Researcher: I'd like to start from the surface the binder covers. The target is a putative group I salivary lipocalin from Rhipicephalus ticks, possibly one domain of it, and the binder is a nanobody. Numbering is sequential along each chain as shown, not an antibody scheme.
Target sequence: MNRFAVVCILVLARADYSPAITFEEIFSALKTHEKIWVHRRSFLGESLKCNYNEKLLFTESHYVFNECYKSGNEIAKVAAHGKIYKVKRSGGFKSAMNVSTIQGSFRTYILQFWDPRELCGVLTFRNSSGRKECELHSRARVGRHFKNCMGQYTSHCKNEKYVEYVIDNVNCK
Starting binder: QVQLVETGGGLVQPGGSLRLSCTASGFSFKDSVMTWYRQAPGKQRELVAVIDLSNGLTNYTDSVRGRFTISRDNTKNMVYLQMNSLKPEDTAVYYCNVLFSGSWGQGTQVTVSS

Co-folded model of the target and the binder:
């Protein structure tokens, strides 16, 4: 097989490239304006309050959304785009997403775990020093039963530098 | 090469309406995902609305849902943003773009002020 035929096969595989069926089903079910909360982080981000993603479009290979966070008394929104693909790991393939913002920031997220009953997932990326960082994402701002996701989070990352809270004096509207 | 021209901005009172137009060329229009963005002074550029031109599906950021409508005319290679019930918070420069394009138009200023 020549290199051009391999490129054509990979292009066709990208045309059929989709998230894992569970991953795609979850994102397809959430194609409305429903918030996806960043419940926990192993690192300090730019905001300690109201971190969530506002999905606008999800396709087999693309995720178009706003990254949202509380900034002063307002919610800041930053346009972001994720390219979805699979990466080979021991034990099979995992879903990955190259996320870039309109302002030029970039991260490669790996979806390490998704729990359809807890409606949460654990994502990892490598920071600029090569250290693995984690985020726990959820449909619920505060979850009572993130036990499986917390177990997976802890297996990947030891720190909790950010935890989202629902407090009467914190408005994420 | 991709070219994007935004028109239709202006000064309007709260509660008013404007219709923005986006003329796009240099790419396959019917298979594209077109977006409207806005950037208020001192803020980051945010997504406002999206339309998948292949199937007509649309979506909106929460702050404009029910007030703004994105639409298309495939025969003219145009995308529109109908903005109703305008608020001072909608004051921004509005840009259209095709997903993945690195090219930007000049944008069109929308100012909502009494």
């Amino acid at each position: 097989m020549n290199r051009f035929a391999v490129v054509c096969i990979l292009v066709l595989a990208r045309a059929d490239y989709s998230p894992a069926i569970t991953f795609e089903e979850i994102f397809s079910a959430l194609k409305t304006h429903e918030k996806i909360w960043v419940h926990r982080r192993s690192f300090l981000g730019e905001s300690l309050k109201c971190n969530y993603n506002e999905k606008l479009l999800f396709t087999e290979s693309h995720y178009v959304f706003n990254e949202c966070y509380k900034s002063g008394n307002e919610i800041a929104k930053v346009a972001a785009h994720g390219k979805i693909y699979k990466v080979k790991r021991s034990g099979g393939f995992k879903s990955a997403m190259n996320v870039s913002t309109i302002q030029g920031s970039f991260r490669t997220y790996i979806l390490q775990f998704w729990d359809p009953r807890e409606l949460c997932g654990v994502l990892t990326f490598r920071n600029s020093s090569g250290r693995k960082e984690c985020e726990l994402h959820s449909r619920a701002r505060v979850g009572r039963h993130f036990k499986n996701c917390m177990g997976q989070y802890t297996s990947h990352c030891k720190n909790e530098k950010y935890v989202e809270y629902v407090i009467d004096n914190v408005n994420c509207k | 090469q991709v070219q994007l021209v935004e028109t239709g901005g202006g000064l309007v009172q709260p509660g008013g309406s404007l219709r923005l137009s986006c003329t796009a060329s240099g790419f396959s229009f019917k298979d594209s995902v077109m977006t409207w963005y806005r950037q208020a002074p001192g803020k980051q550029r945010e997504l406002v609305a999206v339309i998948d031109l292949s199937n007509g599906l649309t979506n909106y950021t929460d702050s404009v849902r029910g007030r703004f409508t994105i639409s298309r005319d495939n025969t003219k290679n145009m995308v529109y943003l109908q903005m109703n019930s305008l608020k001072p918070e909608d004051t921004a420069v509005y840009y259209c773009n095709v997903l993945f394009s690195g090219s930007w138009g000049q944008g069109t200023q929308v100012t909502v002020s009494s």
What does that surface look like?

Modeller: It is a greasy patch with a polar, charged rim. In the starting design, V33, V50 and L47 of the binder rest on target residues that include L56, L57, V64 and A79, while W104 and R45 lie against target I102. Around the edge, binder N59 hydrogen-bonds to the backbone of target L56, K43 pairs with target E74, and D62 pairs with target K35. All of this, structures and binding effects alike, is model prediction and should not be read as experimental findings.

Researcher: The starting design is the first reference. The first variant carries V33I, L99W and F100Q. In the reference, V33 touches target L57, L99 touches V64, and F100 covers H62, H81 and K83. How would you describe the predicted impact on binding?

Modeller: Negative, most likely, so the reference stays. The modelled pose shifts. I33 keeps L57 and adds H62, and W99 moves to H81 and K83, with hydrogen bonds to H81 and S100. Q100 only grazes S100. Losing the broad contact of F100 to a polar side chain may hurt, but three substitutions came together.

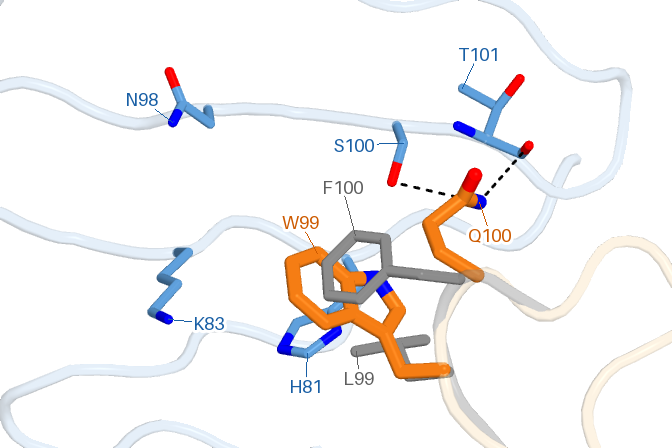
L99W and F100Q near target residues H81, K83, N98, S100 and T101, with the old side chains in gray, the new ones in orange and the target in blue. The close-ups each come from a single predicted structure, whose polar contacts are dashed; the discussion ignores those that don't recur across predictions.

Researcher: Next, F100I alone, again from the starting design, where F100 lies over H62, H81 and K83. Does it compromise predicted binding relative to the reference?

Modeller: No, it's a predicted improvement, and this variant becomes the reference. I100 settles among target A79, A80, H81, T101 and I102. V33 also gains H62 and V50 gains V64, though K43 loses its salt bridge with E74. An aliphatic side chain probably suits the small, greasy residues here.

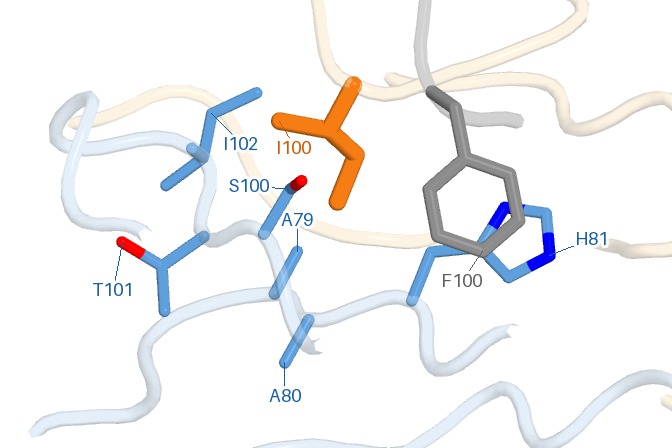
F100I beside target residues A79, A80, H81, S100, T101 and I102.

Researcher: Now S54D, where S54 has no steady contact with the target. How would it change the binder's engagement?

Modeller: It weakens engagement markedly, according to the prediction, and the reference stays. D54 has no steady target contact either, so the contacts don't explain the drop.

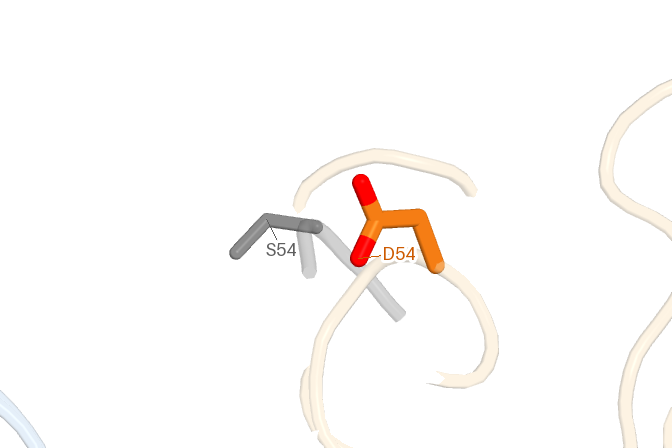
S54D, with no target residue close enough to be drawn.

Researcher: The next variant combines V33T, L57F, N59V and V98H. V33 touches target L57 and H62, binder L57 brushes target L57, N59 holds the backbone of L56, and V98 skims H81. What is the likely impact?

Modeller: Strongly negative, most likely, and the reference stays. The model finds no pose it can trust, so there are no new contacts to read. V59 cannot make the side-chain hydrogen bond that N59 makes, which may contribute, but the four changes can't be separated.

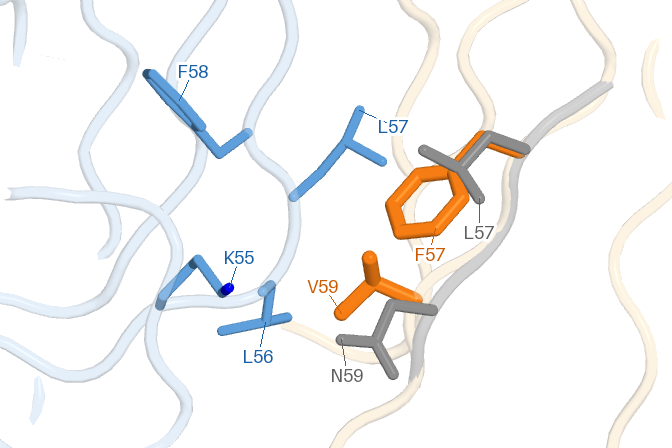
N59V and L57F near target residues K55, L56, L57 and F58.

Researcher: Then V50I alone. V50 sits against target L56, L57 and V64. Does the extra carbon compromise predicted binding?

Modeller: Yes, it compromises it badly in the prediction, and the reference stays. Again no reliable pose emerges. Since both side chains are greasy, size is the likelier problem: there may be little spare room at this position.

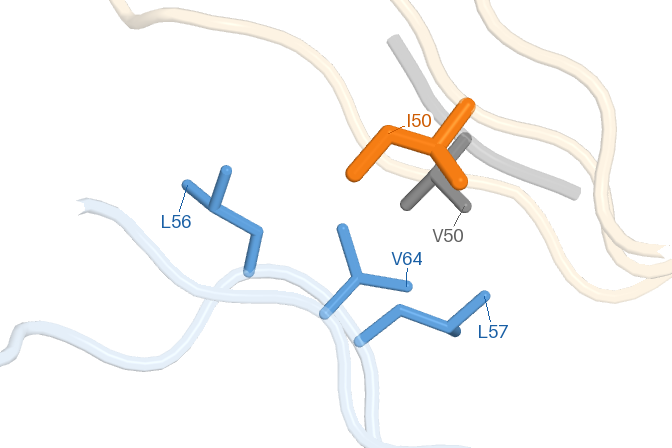
V50I near target residues L56, L57 and V64.

Researcher: The next variant has S32P, D52S and S101D. D52 touches target T59, while S32 and S101 have no steady contact. How would engagement change?

Modeller: It strengthens engagement, the model predicts, and this variant becomes the reference. D101 hydrogen-bonds to target S100, P32 grazes H62, and S52 lightly meets L57 and T59. Elsewhere, the D31 backbone bonds to H62 and the Q44 side chain bonds to the backbone of K77. The new polar contact at S100 may help, but no single substitution can take the credit.

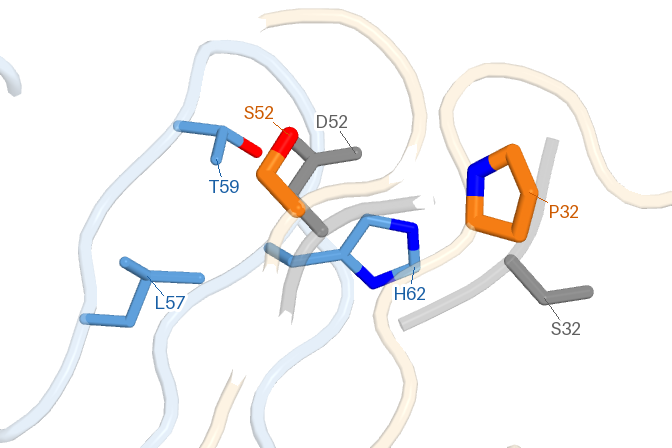
D52S and S32P near target residues L57, T59 and H62.

Researcher: From that reference, take V33I, T58K, I100F and D101G. V33 touches L57 and H62, T58 nothing steady, I100 the stretch A79 to H81 and S100 to I102, and D101 touches S100. What is the predicted impact?

Modeller: Negative, most likely, so the reference stays. F100 swings back to H62, H81 and K83, G101 loses S100, I33 keeps only H62, and K58 just grazes L57. The new hydrogen bonds of D31 and Q44 disappear too. Glycine has no side chain to replace the aspartate's contact, which is one plausible cost among several.

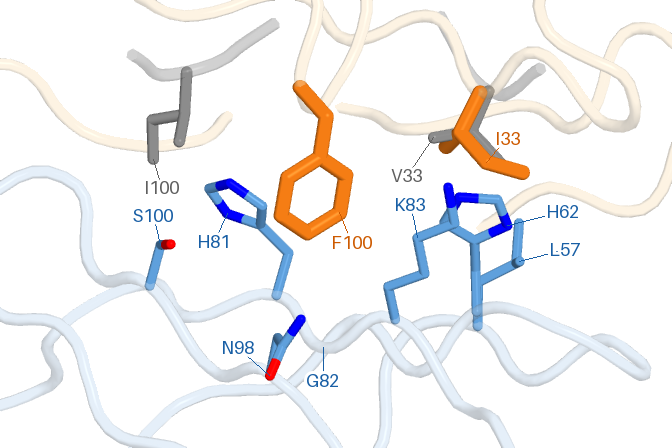
I100F and V33I near target residues L57, H62, H81, G82, K83, N98 and S100.

Researcher: Next come K30R, L57G, V98K and I100Y. K30 brushes target S61 and H62, binder L57 brushes target L57, V98 brushes H81, and I100 fills its greasy site. Does this compromise predicted binding?

Modeller: Yes, heavily, by the model's estimate, and the reference stays. Y100 keeps H81, S100, T101 and I102 but loses A79 and A80. R30 and K98 have no steady contact, and Q44 lets go of K77, I102 and Q103. The larger, more polar tyrosine may fit beside the alanines less well than isoleucine, though the other changes could matter as much.

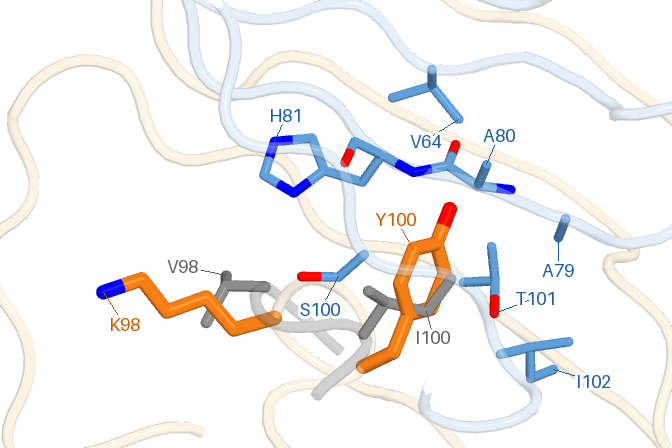
I100Y and V98K near target residues V64, A79, A80, H81, S100, T101 and I102.

Researcher: Now I51L, S52I, N59D and I100F. I51 grazes L57, S52 grazes L57 and T59, N59 bonds to the backbone of L56, and I100 is as before. How would engagement change?

Modeller: It weakens engagement greatly in the prediction, and the reference stays. D59 does gain a salt bridge with target K55, and I52 rests on L57. But the pose shifts, F100 loses S100, T101 and I102, and the hydrogen bonds from N59, D31 and Q44 are gone. One added charge pair apparently does not make up for those losses.

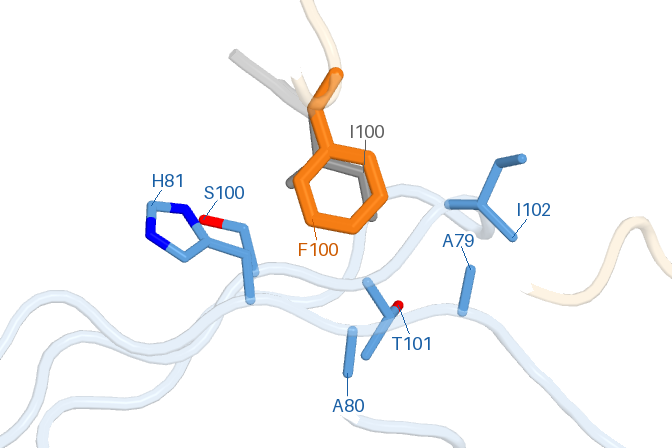
I100F near target residues A79, A80, H81, S100, T101 and I102.

Researcher: The next variant has D31L, V50F, S52L and T58Y. D31 hydrogen-bonds to T59 and, through its backbone, to H62. V50 contacts L56, L57 and V64, S52 grazes L57 and T59, and T58 has no steady contact. What is the likely impact?

Modeller: Strongly negative, most likely, and the reference stays. No dependable pose is predicted. Leucine cannot replace the polar side chain of D31, and phenylalanine is much bulkier than V50. Either could contribute, but the variant doesn't say which.

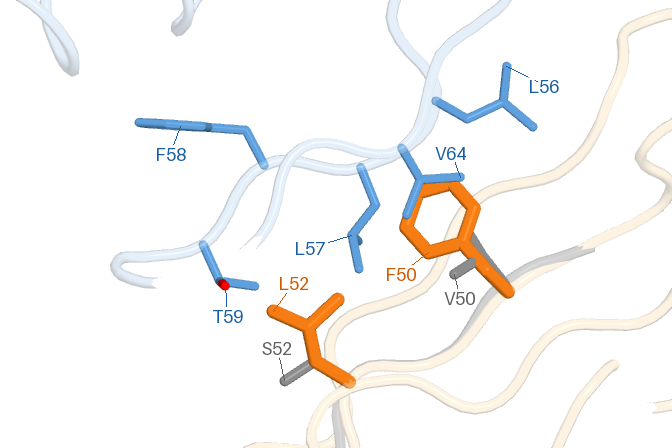
V50F and S52L near target residues L56, L57, F58, T59 and V64.

Researcher: V33A, then, on its own. V33 touches target L57 and H62. Does trimming it compromise predicted binding?

Modeller: Yes, by a wide margin in the prediction, and the reference stays. A33 only skims H62, V64 and H81, and Q44 loses K77, I102 and Q103. Alanine is probably too small to fill the space valine occupies.

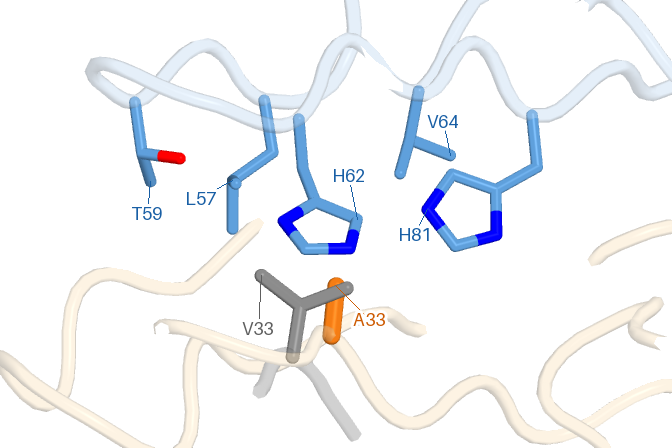
V33A near target residues L57, T59, H62, V64 and H81.

Researcher: Next, D31S, P32K and V33I. D31 bonds to T59 and H62, P32 grazes H62, and V33 touches L57 and H62. How would engagement change?

Modeller: It weakens engagement, the model predicts, and the reference stays. S31 and K32 have no steady contact, and I33 keeps H62 but not L57. New hydrogen bonds from Y60 and R65 to target H33 do not compensate. The shorter, uncharged serine may be unable to replace aspartate, though the changes are not isolated.

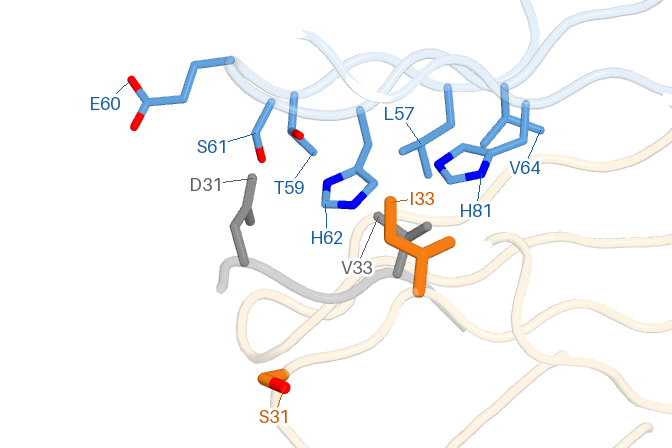
V33I and D31S near target residues L57, T59, E60, S61, H62, V64 and H81.

Researcher: Now L57R, T58I, L99Y and D101N. Binder L57 grazes target L57, T58 has no steady contact, L99 grazes K83, and D101 hydrogen-bonds to S100. What is the predicted impact?

Modeller: Positive, most likely, and this variant becomes the reference. R57 hydrogen-bonds to the backbone of target F58, Y99 lies against K83, and I58 grazes L57. N101 only skims S100, and V33 loses L57. D31 also reaches the backbone of S61, and R65 bonds to H33. The contacts of R57 and Y99 may outweigh what is lost, but the four substitutions share the credit.

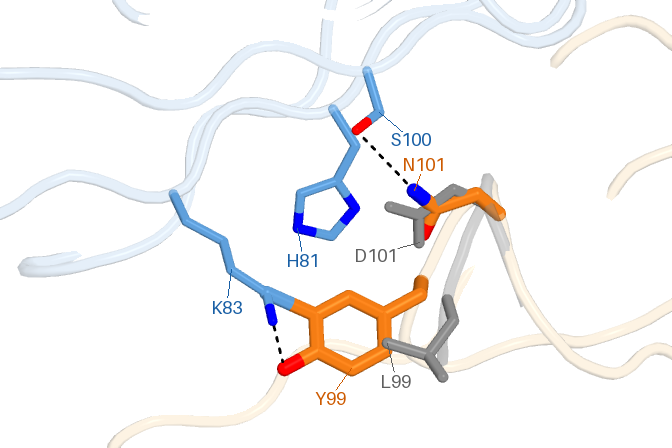
L99Y and D101N near target residues H81, K83 and S100.

Researcher: V98I alone, with V98 brushing target H81. Does it compromise predicted binding relative to the new reference?

Modeller: No, it's predicted to match it, so the reference stays. I98 brushes H81 just as lightly. With so little contact there, a small change in greasy bulk probably matters little.

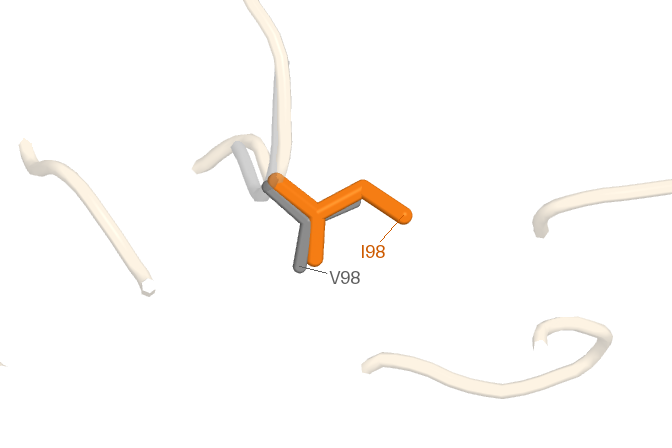
V98I, with no target residue close enough to be drawn.

Researcher: Next, T35I, N59Y, Y99K and N101Y. T35 grazes V64, N59 touches T32 and L56 and bonds to the L56 backbone, Y99 lies on K83, and N101 skims S100. How would engagement change?

Modeller: It weakens engagement sharply, by prediction, and the reference stays. Y59 keeps L56 but loses T32 and the hydrogen bond, while Y101 gains firmer contact with S100. K99 leaves K83 and merely grazes H81. Like charges repel, so lysine is a doubtful neighbor for K83, but the pose also shifts and the causes are mixed.

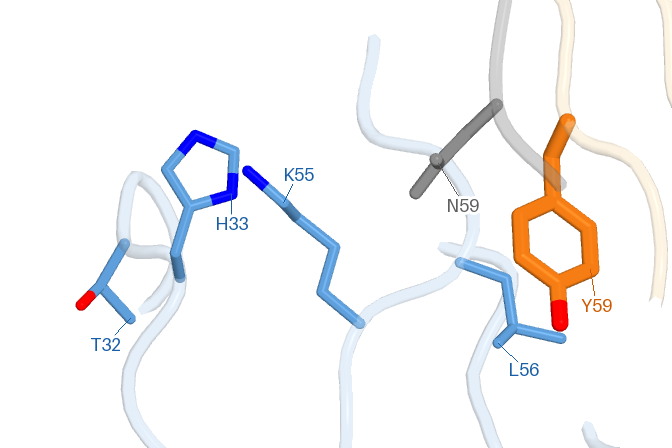
N59Y near target residues T32, H33, K55 and L56.

Researcher: And D31E, S52P and Y99L? D31 hydrogen-bonds to T59 and to the backbone of E60 and S61, S52 grazes L57 and T59, and Y99 covers K83.

Modeller: The impact is strongly negative, most likely, and the reference stays. E31 only grazes H62, L99 has no steady contact, and R65 loses H33. P52 and V33 do gain L57. Glutamate keeps the charge but is longer, so side-chain length may matter at position 31.

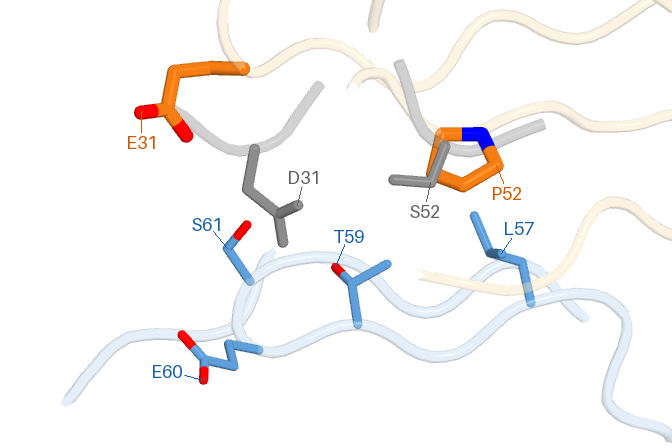
D31E and S52P near target residues L57, T59, E60 and S61.

Researcher: Which design stands as the overall best?

Modeller: The variant that brought in L57R, T58I, L99Y and D101N. It is predicted to be far better than the start, from which it differs by S32P, D52S, L57R, T58I, L99Y, F100I and S101N.
Final binder: QVQLVETGGGLVQPGGSLRLSCTASGFSFKDPVMTWYRQAPGKQRELVAVISLSNGRINYTDSVRGRFTISRDNTKNMVYLQMNSLKPEDTAVYYCNVYINGSWGQGTQVTVSS

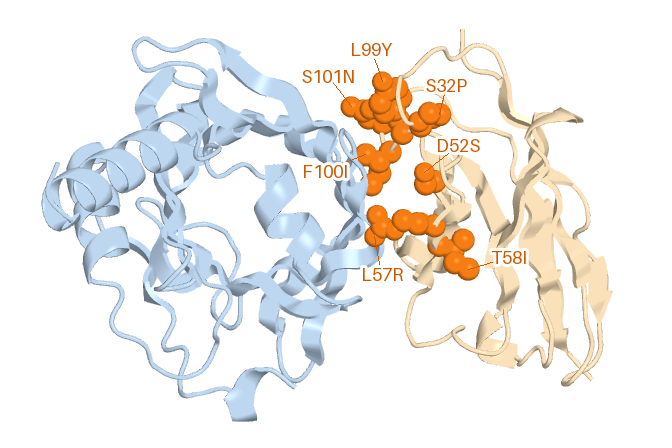
The whole final complex, with the target in pale blue, the binder in pale orange and the side chains that differ from the start as orange spheres.

Researcher: So what does this target want from a binder?

Modeller: The predictions favor a compact greasy center with precise polar contacts around it. The clearest evidence comes from single substitutions. Position 100 favors isoleucine over phenylalanine, against target A79, A80 and I102. Position 33 favors valine over alanine, and position 50 favors valine over even the slightly larger isoleucine. Isoleucine at 33 appears only in weaker variants, always with other changes.

At the rim, the predictions favor keeping D31 for T59, E60 and S61, and N59 for the backbone of L56. Every replacement tried at either position sits in a weaker variant, though never alone. R57, reaching the backbone of F58, and Y99, lying on K83, look useful but arrived together. Q44, bonding to Q103 and the backbone of K77, was never changed, so its importance is only inferred.

What to avoid is extra bulk at 50, a trimmed side chain at 33, and aspartate at 54, where the reason remains unclear. Position 98 appears to tolerate valine or isoleucine. A new contact is not enough if it costs the greasy fit or the polar rim: the salt bridge from D59 to K55 came with a much weaker prediction.